Interviewer: The target is a Bacteroidota protein of the nitrophenyl compound nitroreductase subunit ArsF family, possibly a single domain: MEVLDFHSTHRCMTCNAIEANTKYTLNTYFAKELKENKITFQVINVDEKKNEKIAEKFEASGTSLILNVIKNGKETQINLTDFAFMNGNDQEAFSKELKDKINAELKML

The starting design is a 73-residue minibinder: SREAQLRFLSDLEFRFFMLEDEIKTQLGEFVERNGGSERAVEMAREVKEALAVARRRLHKEVREMKREIRRQP

Predicted structure:
């Protein structure tokens, strides 16, 4: 599973909070999965030329949070951007709900 | 330049996110001033949902404009 945080060069308060709370969630509840490479985390500036292809692949023009679930070589994108903006400044709500969303996807692997 | 056009579009979305942050702050103060009433919370939720719709529409248009700019020779 790939966890992808996309952002632009200039960032709002919520944009920064989304990255911080995603990292907090992964480090707190998925440290084993990170260590085993079952979950990876990428922070991607969409304004950098090297990132044009990955931004286009995931349809990210600015701040976006995406899960890329890989099962039997098949990729499925789950767009969490609305969830991220709604809860981005509430670490407790964000981390609990993101944990549940990631666990639901891991259970289906 | 192409680079300037792409950066302008990113900054357009960034400015919308800044406005969204300000409106959410004002909605929080509205809810607090009304004692966290169920009615005030629901009104705030409705405005937040409208912001999410607008953000999704802006994202779609910015993405399509960036794709067109990147395809130019």
């Amino acid at each position: 599973m790939e966890v992808l945080d996309f952002h632009s060069t200039h960032r709002c308060m919520t944009c920064n909070a989304i990255e911080a709370n995603t990292k907090y969630t992964l480090n707190t509840y998925f440290a084993k999965e990170l260590k085993e490479n079952k979950i990876t985390f990428q922070v991607i500036n969409v304004d950098e030329k090297k990132n044009e292809k990955i931004a286009e692949k995931f349809e990210a023009s600015g701040t976006s949070l995406i899960l890329n679930v890989i099962k039997n070589g098949k990729e499925t994108q789950i767009n969490l951007t609305d969830f991220a903006f709604m809860n981005g400044n509430d670490q407790e709500a964000f981390s609990k709900e993101l944990k549940d969303k990631i666990n639901a996807e891991l259970k289906m692997l | 330049s192409r680079e300037a056009q792409l950066r302008f579009l990113s900054d357009l979305e960034f400015r919308f996110f800044m406005l969204e942050d300000e409106i959410k702050t004002q909605l929080g103060e509205f809810v607090e001033r009304n004692g966290g009433s169920e009615r005030a919370v629901e009104m705030a939720r409705e405005v937040k949902e409208a912001l999410a719709v607008a953000r999704r529409r802006l994202h779609k248009e910015v993405r399509e404009m960036k794709r067109e700019i990147r395809r130019q020779p």

Where do they meet?

Designer: The binder's first helix lies along target residues His10 to Cys15, its second faces acidic target residues including Glu56, Glu59 and Asp82, and both reach target Ser61 and Phe85. All structures and binding effects here are computed, not measured.

Interviewer: What does Phe17→Trp + Arg56→Ile do to the binder?

Designer: Predicted binding is greatly reduced, with no reliable docking. Phe17 normally nestles among target Cys12, Cys15, Thr63 and Phe85, while Arg56 pairs with target Asp82. Either the larger ring or the lost charge could be responsible.

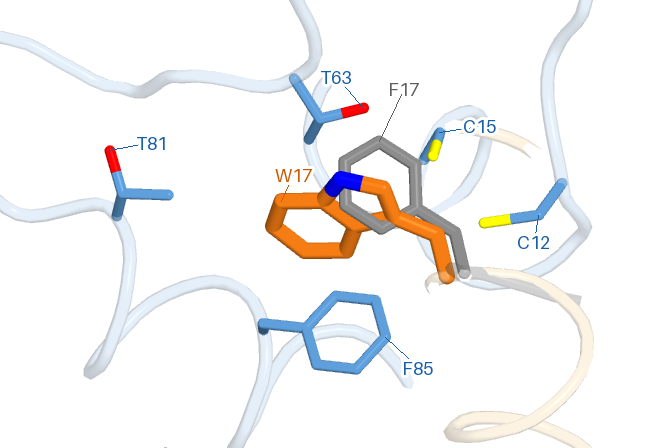
Phe17→Trp near target Cys12, Cys15, Thr63 and Phe85, with the old side chain gray, the new orange and target residues blue. Dashes in these pictures mark polar contacts in a single prediction; the text follows the consensus of the predictions, so the two can differ.

Interviewer: And Asp11→Gln?

Designer: Predicted affinity falls. Aspartate hydrogen-bonds to target His10, whereas the longer, neutral glutamine only grazes it. Binder Arg7 also loses its salt bridge to target Asp47.

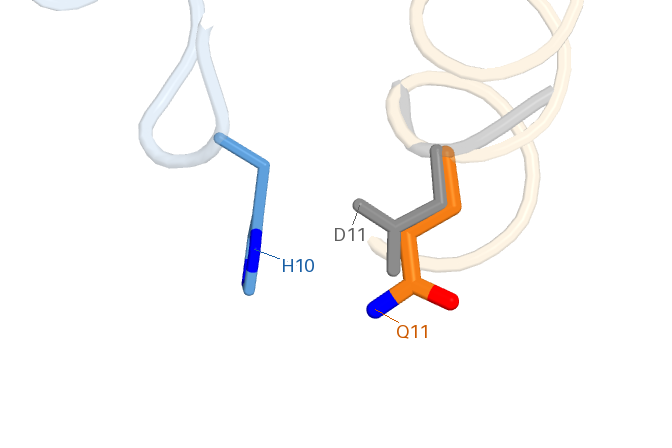
Asp11→Gln beside target His10.

Interviewer: What about Asp21→Ser?

Designer: It is predicted to bind far worse, and its placement becomes uncertain. Asp21 hydrogen-bonds to target Thr14 and the backbone of target Met13 and Thr14. A carboxylate suits the exposed amides at a helix's start, and serine probably cannot reproduce that network.

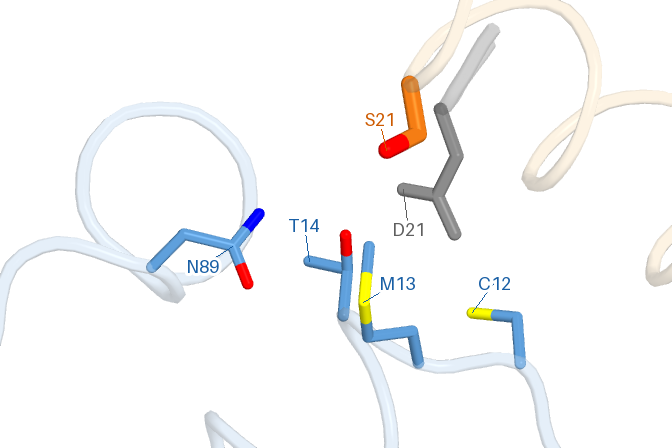
Asp21→Ser near target Cys12, Met13 and Thr14.

Interviewer: How does Lys48→Phe + Arg55→Val fare?

Designer: Predicted affinity falls steeply, leaving no dependable complex. Lys48 rests on target Met86, and Arg55 both pairs with target Asp82 and lies against target Phe85. Valine lacks that charge and reach, though phenylalanine may share the blame.

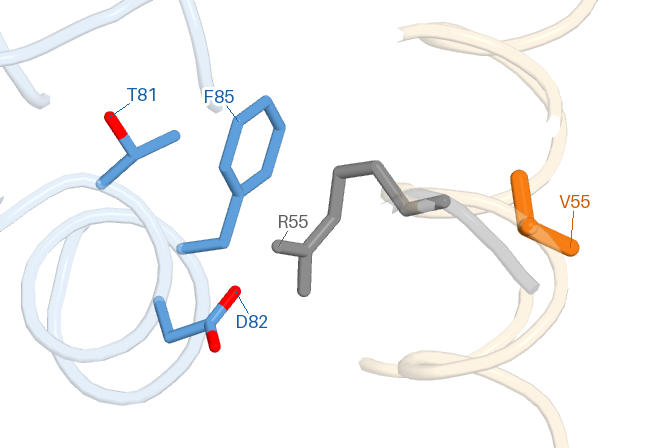
Arg55→Val, overlaid on the earlier pose, near target Asp82 and Phe85.

Interviewer: And Ser10→His?

Designer: It is expected to hurt badly, with no trustworthy binding arrangement. The serine hydroxyl hydrogen-bonds to target Asp47, and a ring may be unable to make that close contact.

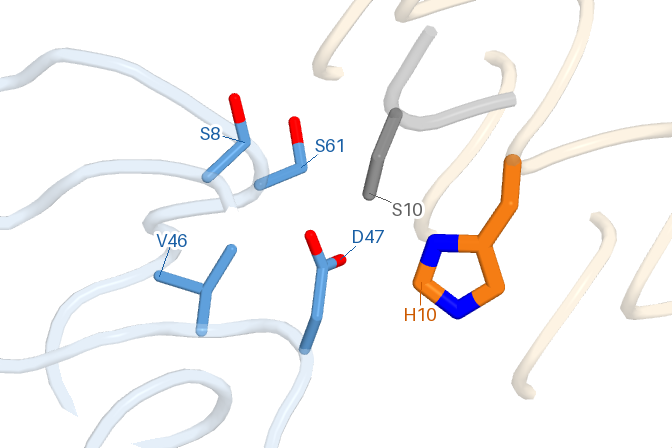
Ser10→His near target Val46, Asp47 and Ser61.

Interviewer: What happens with Glu3→Lys + Arg55→Asn?

Designer: Predicted binding is sharply reduced, and the mutant finds no convincing position. Glu3 has no lasting target contact, so the likelier cause is losing Arg55's salt bridge to target Asp82, although neither replacement is isolated.

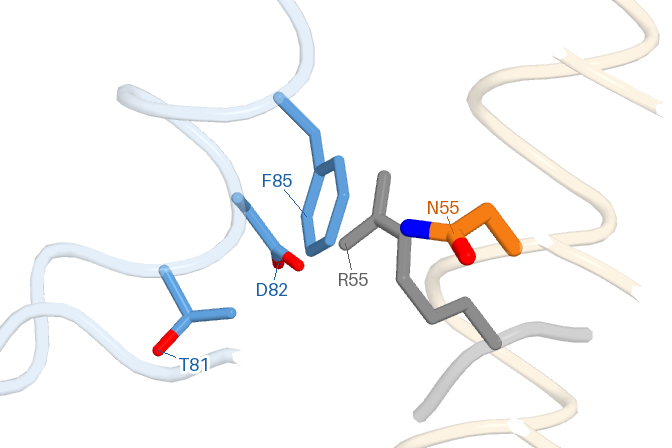
Arg55→Asn near target Thr81, Asp82 and Phe85.

Interviewer: What about Arg63→Leu?

Designer: Predicted binding is improved, and this mutant becomes the current lead. Leucine gives up the salt bridge to target Glu59 but still leans on that residue. Binder Arg67 now pairs with target Glu56 and Glu59, while binder Arg70 releases target Glu56. Removing one of several clustered arginines may let a neighbor serve the acidic patch better.

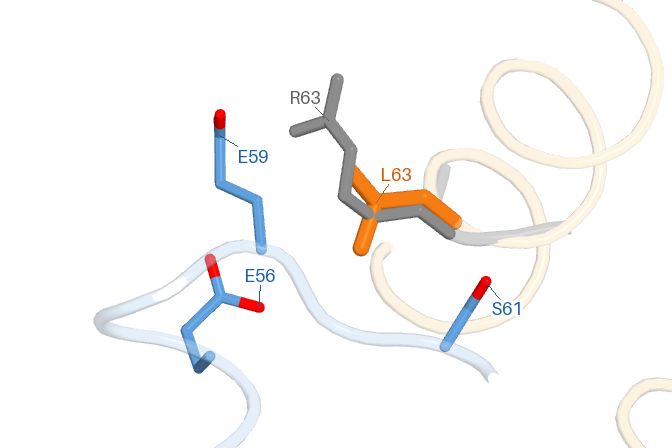
Arg63→Leu near target Glu56, Glu59 and Ser61.

Interviewer: On that background, what does Glu13→Gln + Phe14→Tyr do?

Designer: Predicted binding is essentially unchanged, so neither is carried forward. Glutamine keeps the hydrogen bond to target Ser61 and adds packing, while tyrosine covers target His10 and Arg11 as phenylalanine does. Elsewhere, binder His59 gains a backbone hydrogen bond to target Ser61, and binder Lys48 leaves target Met86.

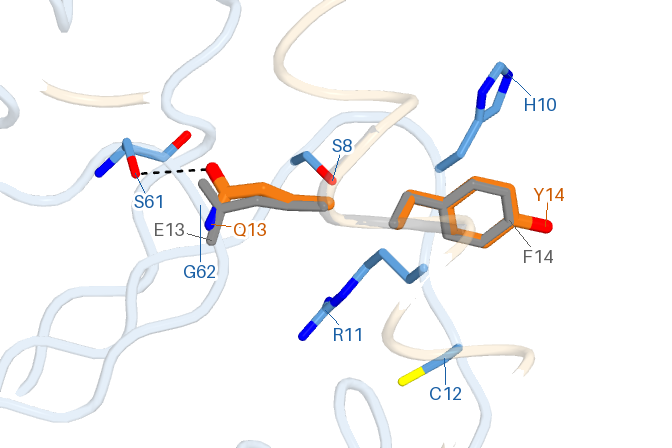
Phe14→Tyr and Glu13→Gln near target His10, Arg11 and Ser61.

Interviewer: And Ser10→Ala + Arg67→Asp?

Designer: The pair is predicted to diminish binding severely, with no credible docking. Alanine cannot hydrogen-bond to target Asp47, and aspartate puts negative charge where arginine pairs with target Glu56 and Glu59. Either could be costly.

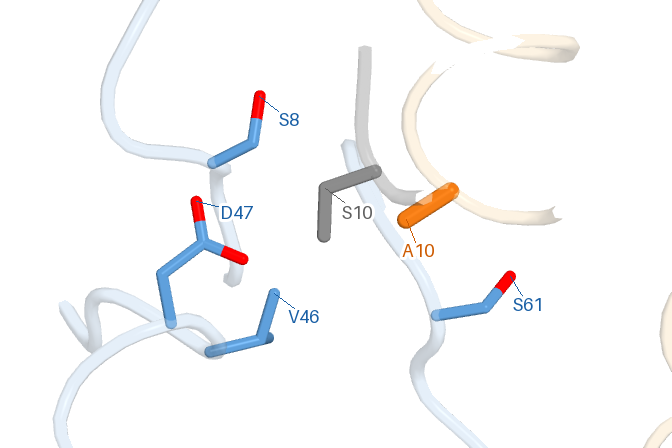
Ser10→Ala near target Val46, Asp47 and Ser61.

Interviewer: How about Phe17→Trp + Arg56→Lys?

Designer: Predicted affinity falls a long way. Lysine preserves the salt bridge to target Asp82, and tryptophan reaches further, touching target Thr14 and Ile18. But binder Asp21 loses its packing on target Cys12 and Met13 and its bond to the latter's backbone. The bulky ring may be dislodging this anchor, so extra contact need not help.

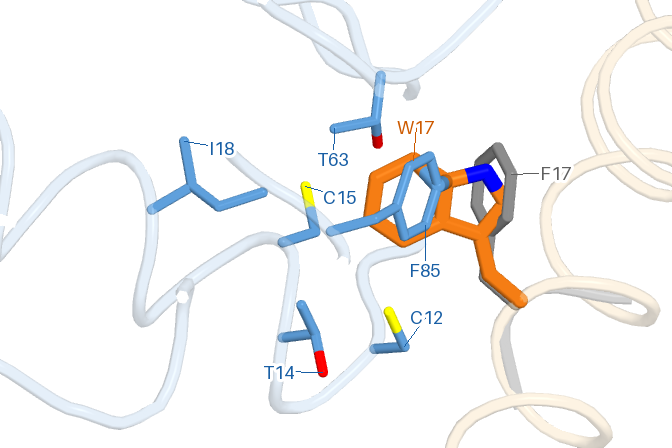
Phe17→Trp among target Cys12, Thr14, Ile18, Thr63 and Phe85.

Interviewer: What comes of Phe14→Leu + Asp21→Ile?

Designer: This mutant is predicted to bind much worse. Leucine still covers target His10 and Arg11 and adds target Cys12. Isoleucine touches target Thr14 and Phe85 but makes none of aspartate's hydrogen bonds. Given the serine result at 21, that loss is the stronger suspect.

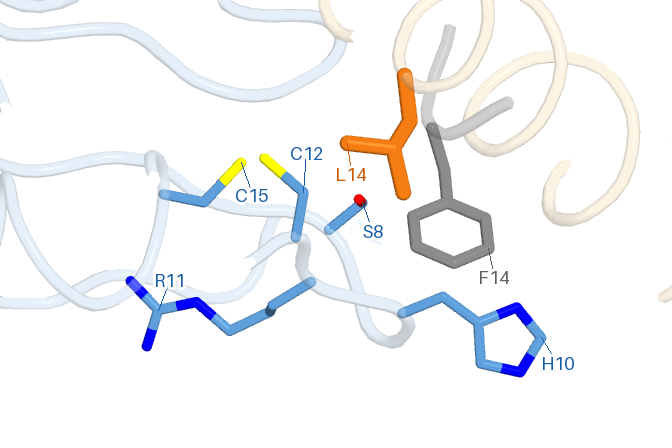
Phe14→Leu near target His10, Arg11 and Cys12.

Interviewer: And Ser10→Tyr + Arg56→Trp?

Designer: Predicted binding is heavily reduced, and the complex is poorly defined. Large aromatics replace the polar partners of target Asp47 and Asp82. Crowding at 10 would fit the histidine result, but the two effects cannot be separated.

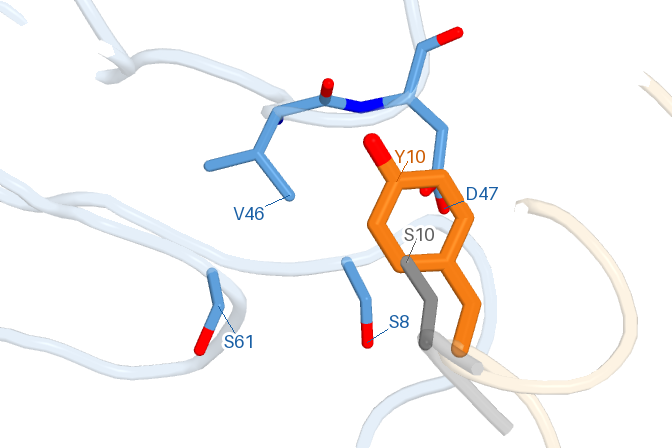
Ser10→Tyr, overlaid on the earlier pose, near target Val46 and Asp47.

Interviewer: What about Glu13→Tyr?

Designer: It is expected to hurt greatly, leaving the binder's position unresolved. Glutamate and glutamine both hydrogen-bond to target Ser61 from here, so a rigid ring probably fits poorly where a slender polar chain works.

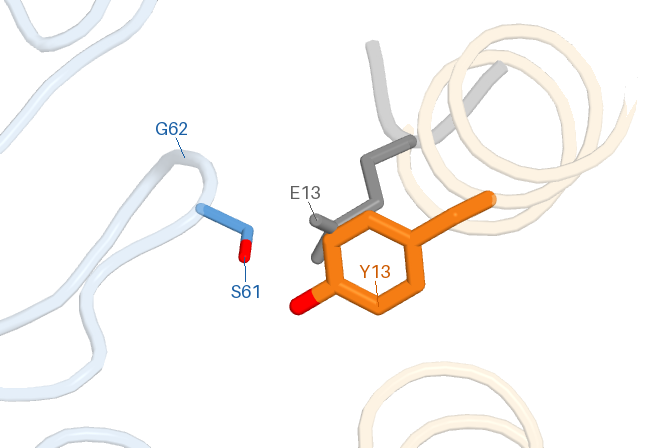
Glu13→Tyr near target Ser61 and Gly62.

Interviewer: How does Phe17→Gln + Ala52→Gly fare?

Designer: Predicted affinity stays about level, and the current lead stands. Glutamine keeps contact with target Cys12 and Phe85 and hydrogen-bonds to target Thr63, perhaps compensating for the missing ring. Binder residue 52 only brushes target Asp82 either way.

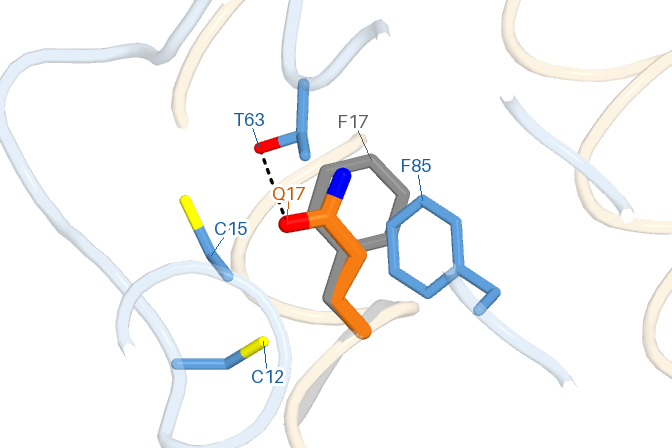
Phe17→Gln among target Cys12, Cys15, Thr63 and Phe85.

Interviewer: And Asp11→Tyr + Glu20→Leu?

Designer: Predicted affinity falls sharply. Leucine gains packing on target Phe85, but tyrosine rests against target His10 without aspartate's hydrogen bond. Binder Arg7 loses its salt bridge, and binder Asp21 no longer packs against target Cys12 and Met13. The added nonpolar contact apparently cannot offset these losses.

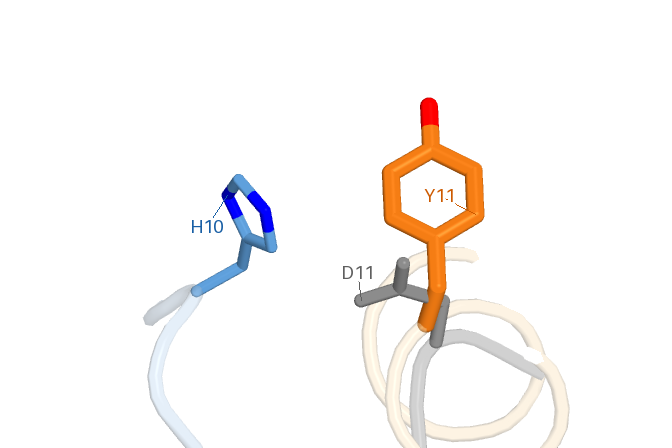
Asp11→Tyr beside target His10.

Interviewer: What does His59→Trp + Lys66→Leu do?

Designer: It is predicted to diminish binding drastically, with no reliable fit. His59 hydrogen-bonds to target Ser61 and the backbone of target Glu59, and Lys66 to the backbone of target Ser61. That loop probably needs well-placed polar partners, which leucine cannot supply and tryptophan may misplace.

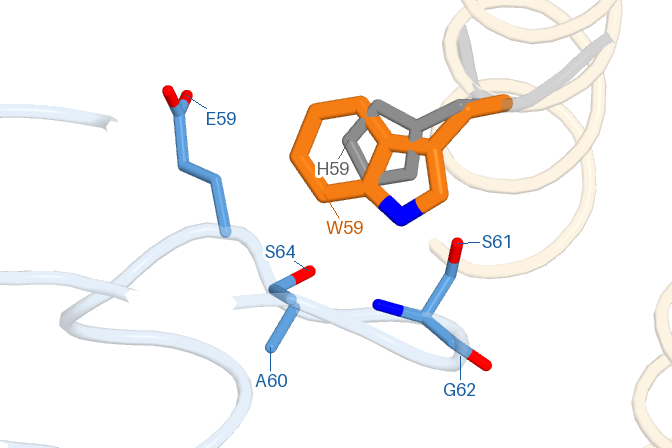
His59→Trp, overlaid on the earlier pose, near target Glu59, Ala60 and Ser61.

Interviewer: How about Asp11→Ser + Arg56→Tyr?

Designer: Predicted binding is greatly reduced. Neither new residue holds a lasting contact, so the hydrogen bond to target His10 and the salt bridge from 56 to target Asp82 both disappear. Binder Arg7 and Lys48 also lose contacts.

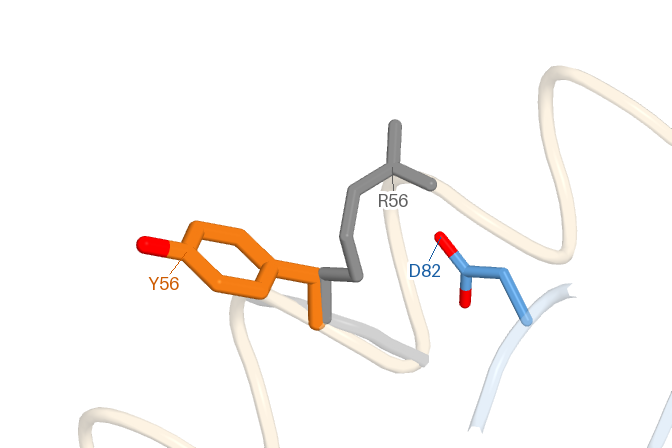
Arg56→Tyr near target Asp82.

Interviewer: And Glu13→Gln + Phe17→Tyr?

Designer: Predicted affinity rises, making this the current lead. Tyrosine keeps the ring's packing, touches target Cys15 and hydrogen-bonds to the backbone of target Thr63, while glutamine again bonds to and packs against target Ser61. The hydroxyl is a plausible contributor, since the earlier Gln13 mutant shows no predicted gain, but neither replacement appears alone. Binder Arg7 trades its salt bridge for a hydrogen bond to target His10, so that bridge seems dispensable.

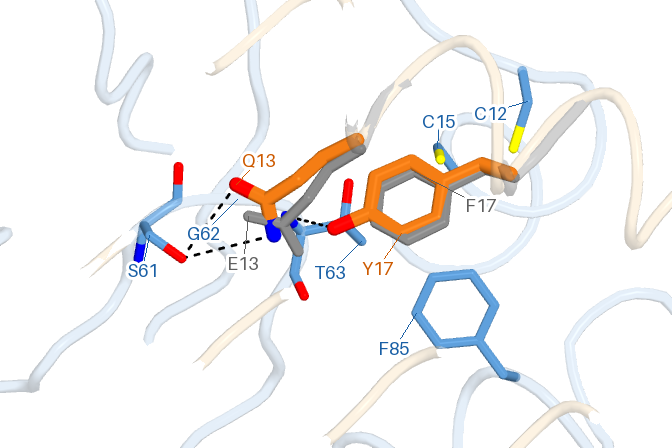
Phe17→Tyr and Glu13→Gln near target Cys12, Cys15, Ser61, Thr63 and Phe85.

Interviewer: Which design is best overall?

Designer: The one carrying Glu13→Gln + Phe17→Tyr + Arg63→Leu, which has a confidently modelled interface and is predicted to bind far better than the start: SREAQLRFLSDLQFRFYMLEDEIKTQLGEFVERNGGSERAVEMAREVKEALAVARRRLHKEVLEMKREIRRQP

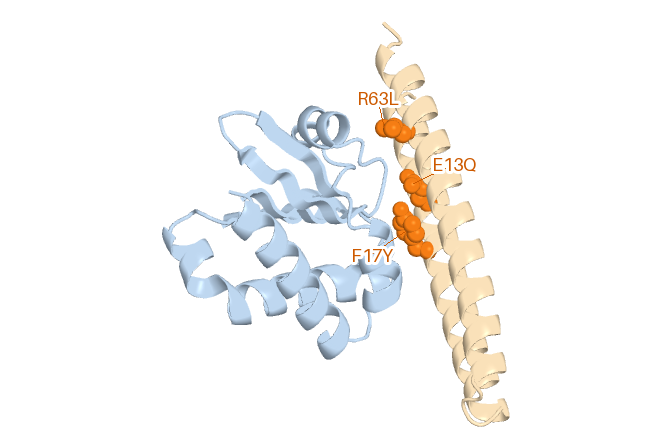
The final complex, with the target pale blue, the binder pale orange and side chains that differ from the start as orange spheres.

Interviewer: What does this target want from a binder?

Designer: On the first helix, the predictions favor precise polar contacts: Ser10 for target Asp47, Asp11 for target His10, Gln13 or Glu13 for target Ser61, and Asp21 for the backbone of target Met13 and Thr14. Among them, a ring at 14 covers target His10 and Arg11, and position 17 suits a side chain that packs and hydrogen-bonds at target Thr63, with tyrosine in the best design.

On the second helix, they favor keeping Arg55 and Arg56 by target Asp82, His59 and Lys66 along the target's Ser61 loop, and Arg67 by target Glu56 and Glu59, though this evidence comes from paired replacements. Leucine is preferred to another arginine at 63.

They disfavor rings at binder positions 10 and 13, probably tryptophan at 17, and giving up the aspartate hydrogen bonds at 11 and 21, even in exchange for more nonpolar contact.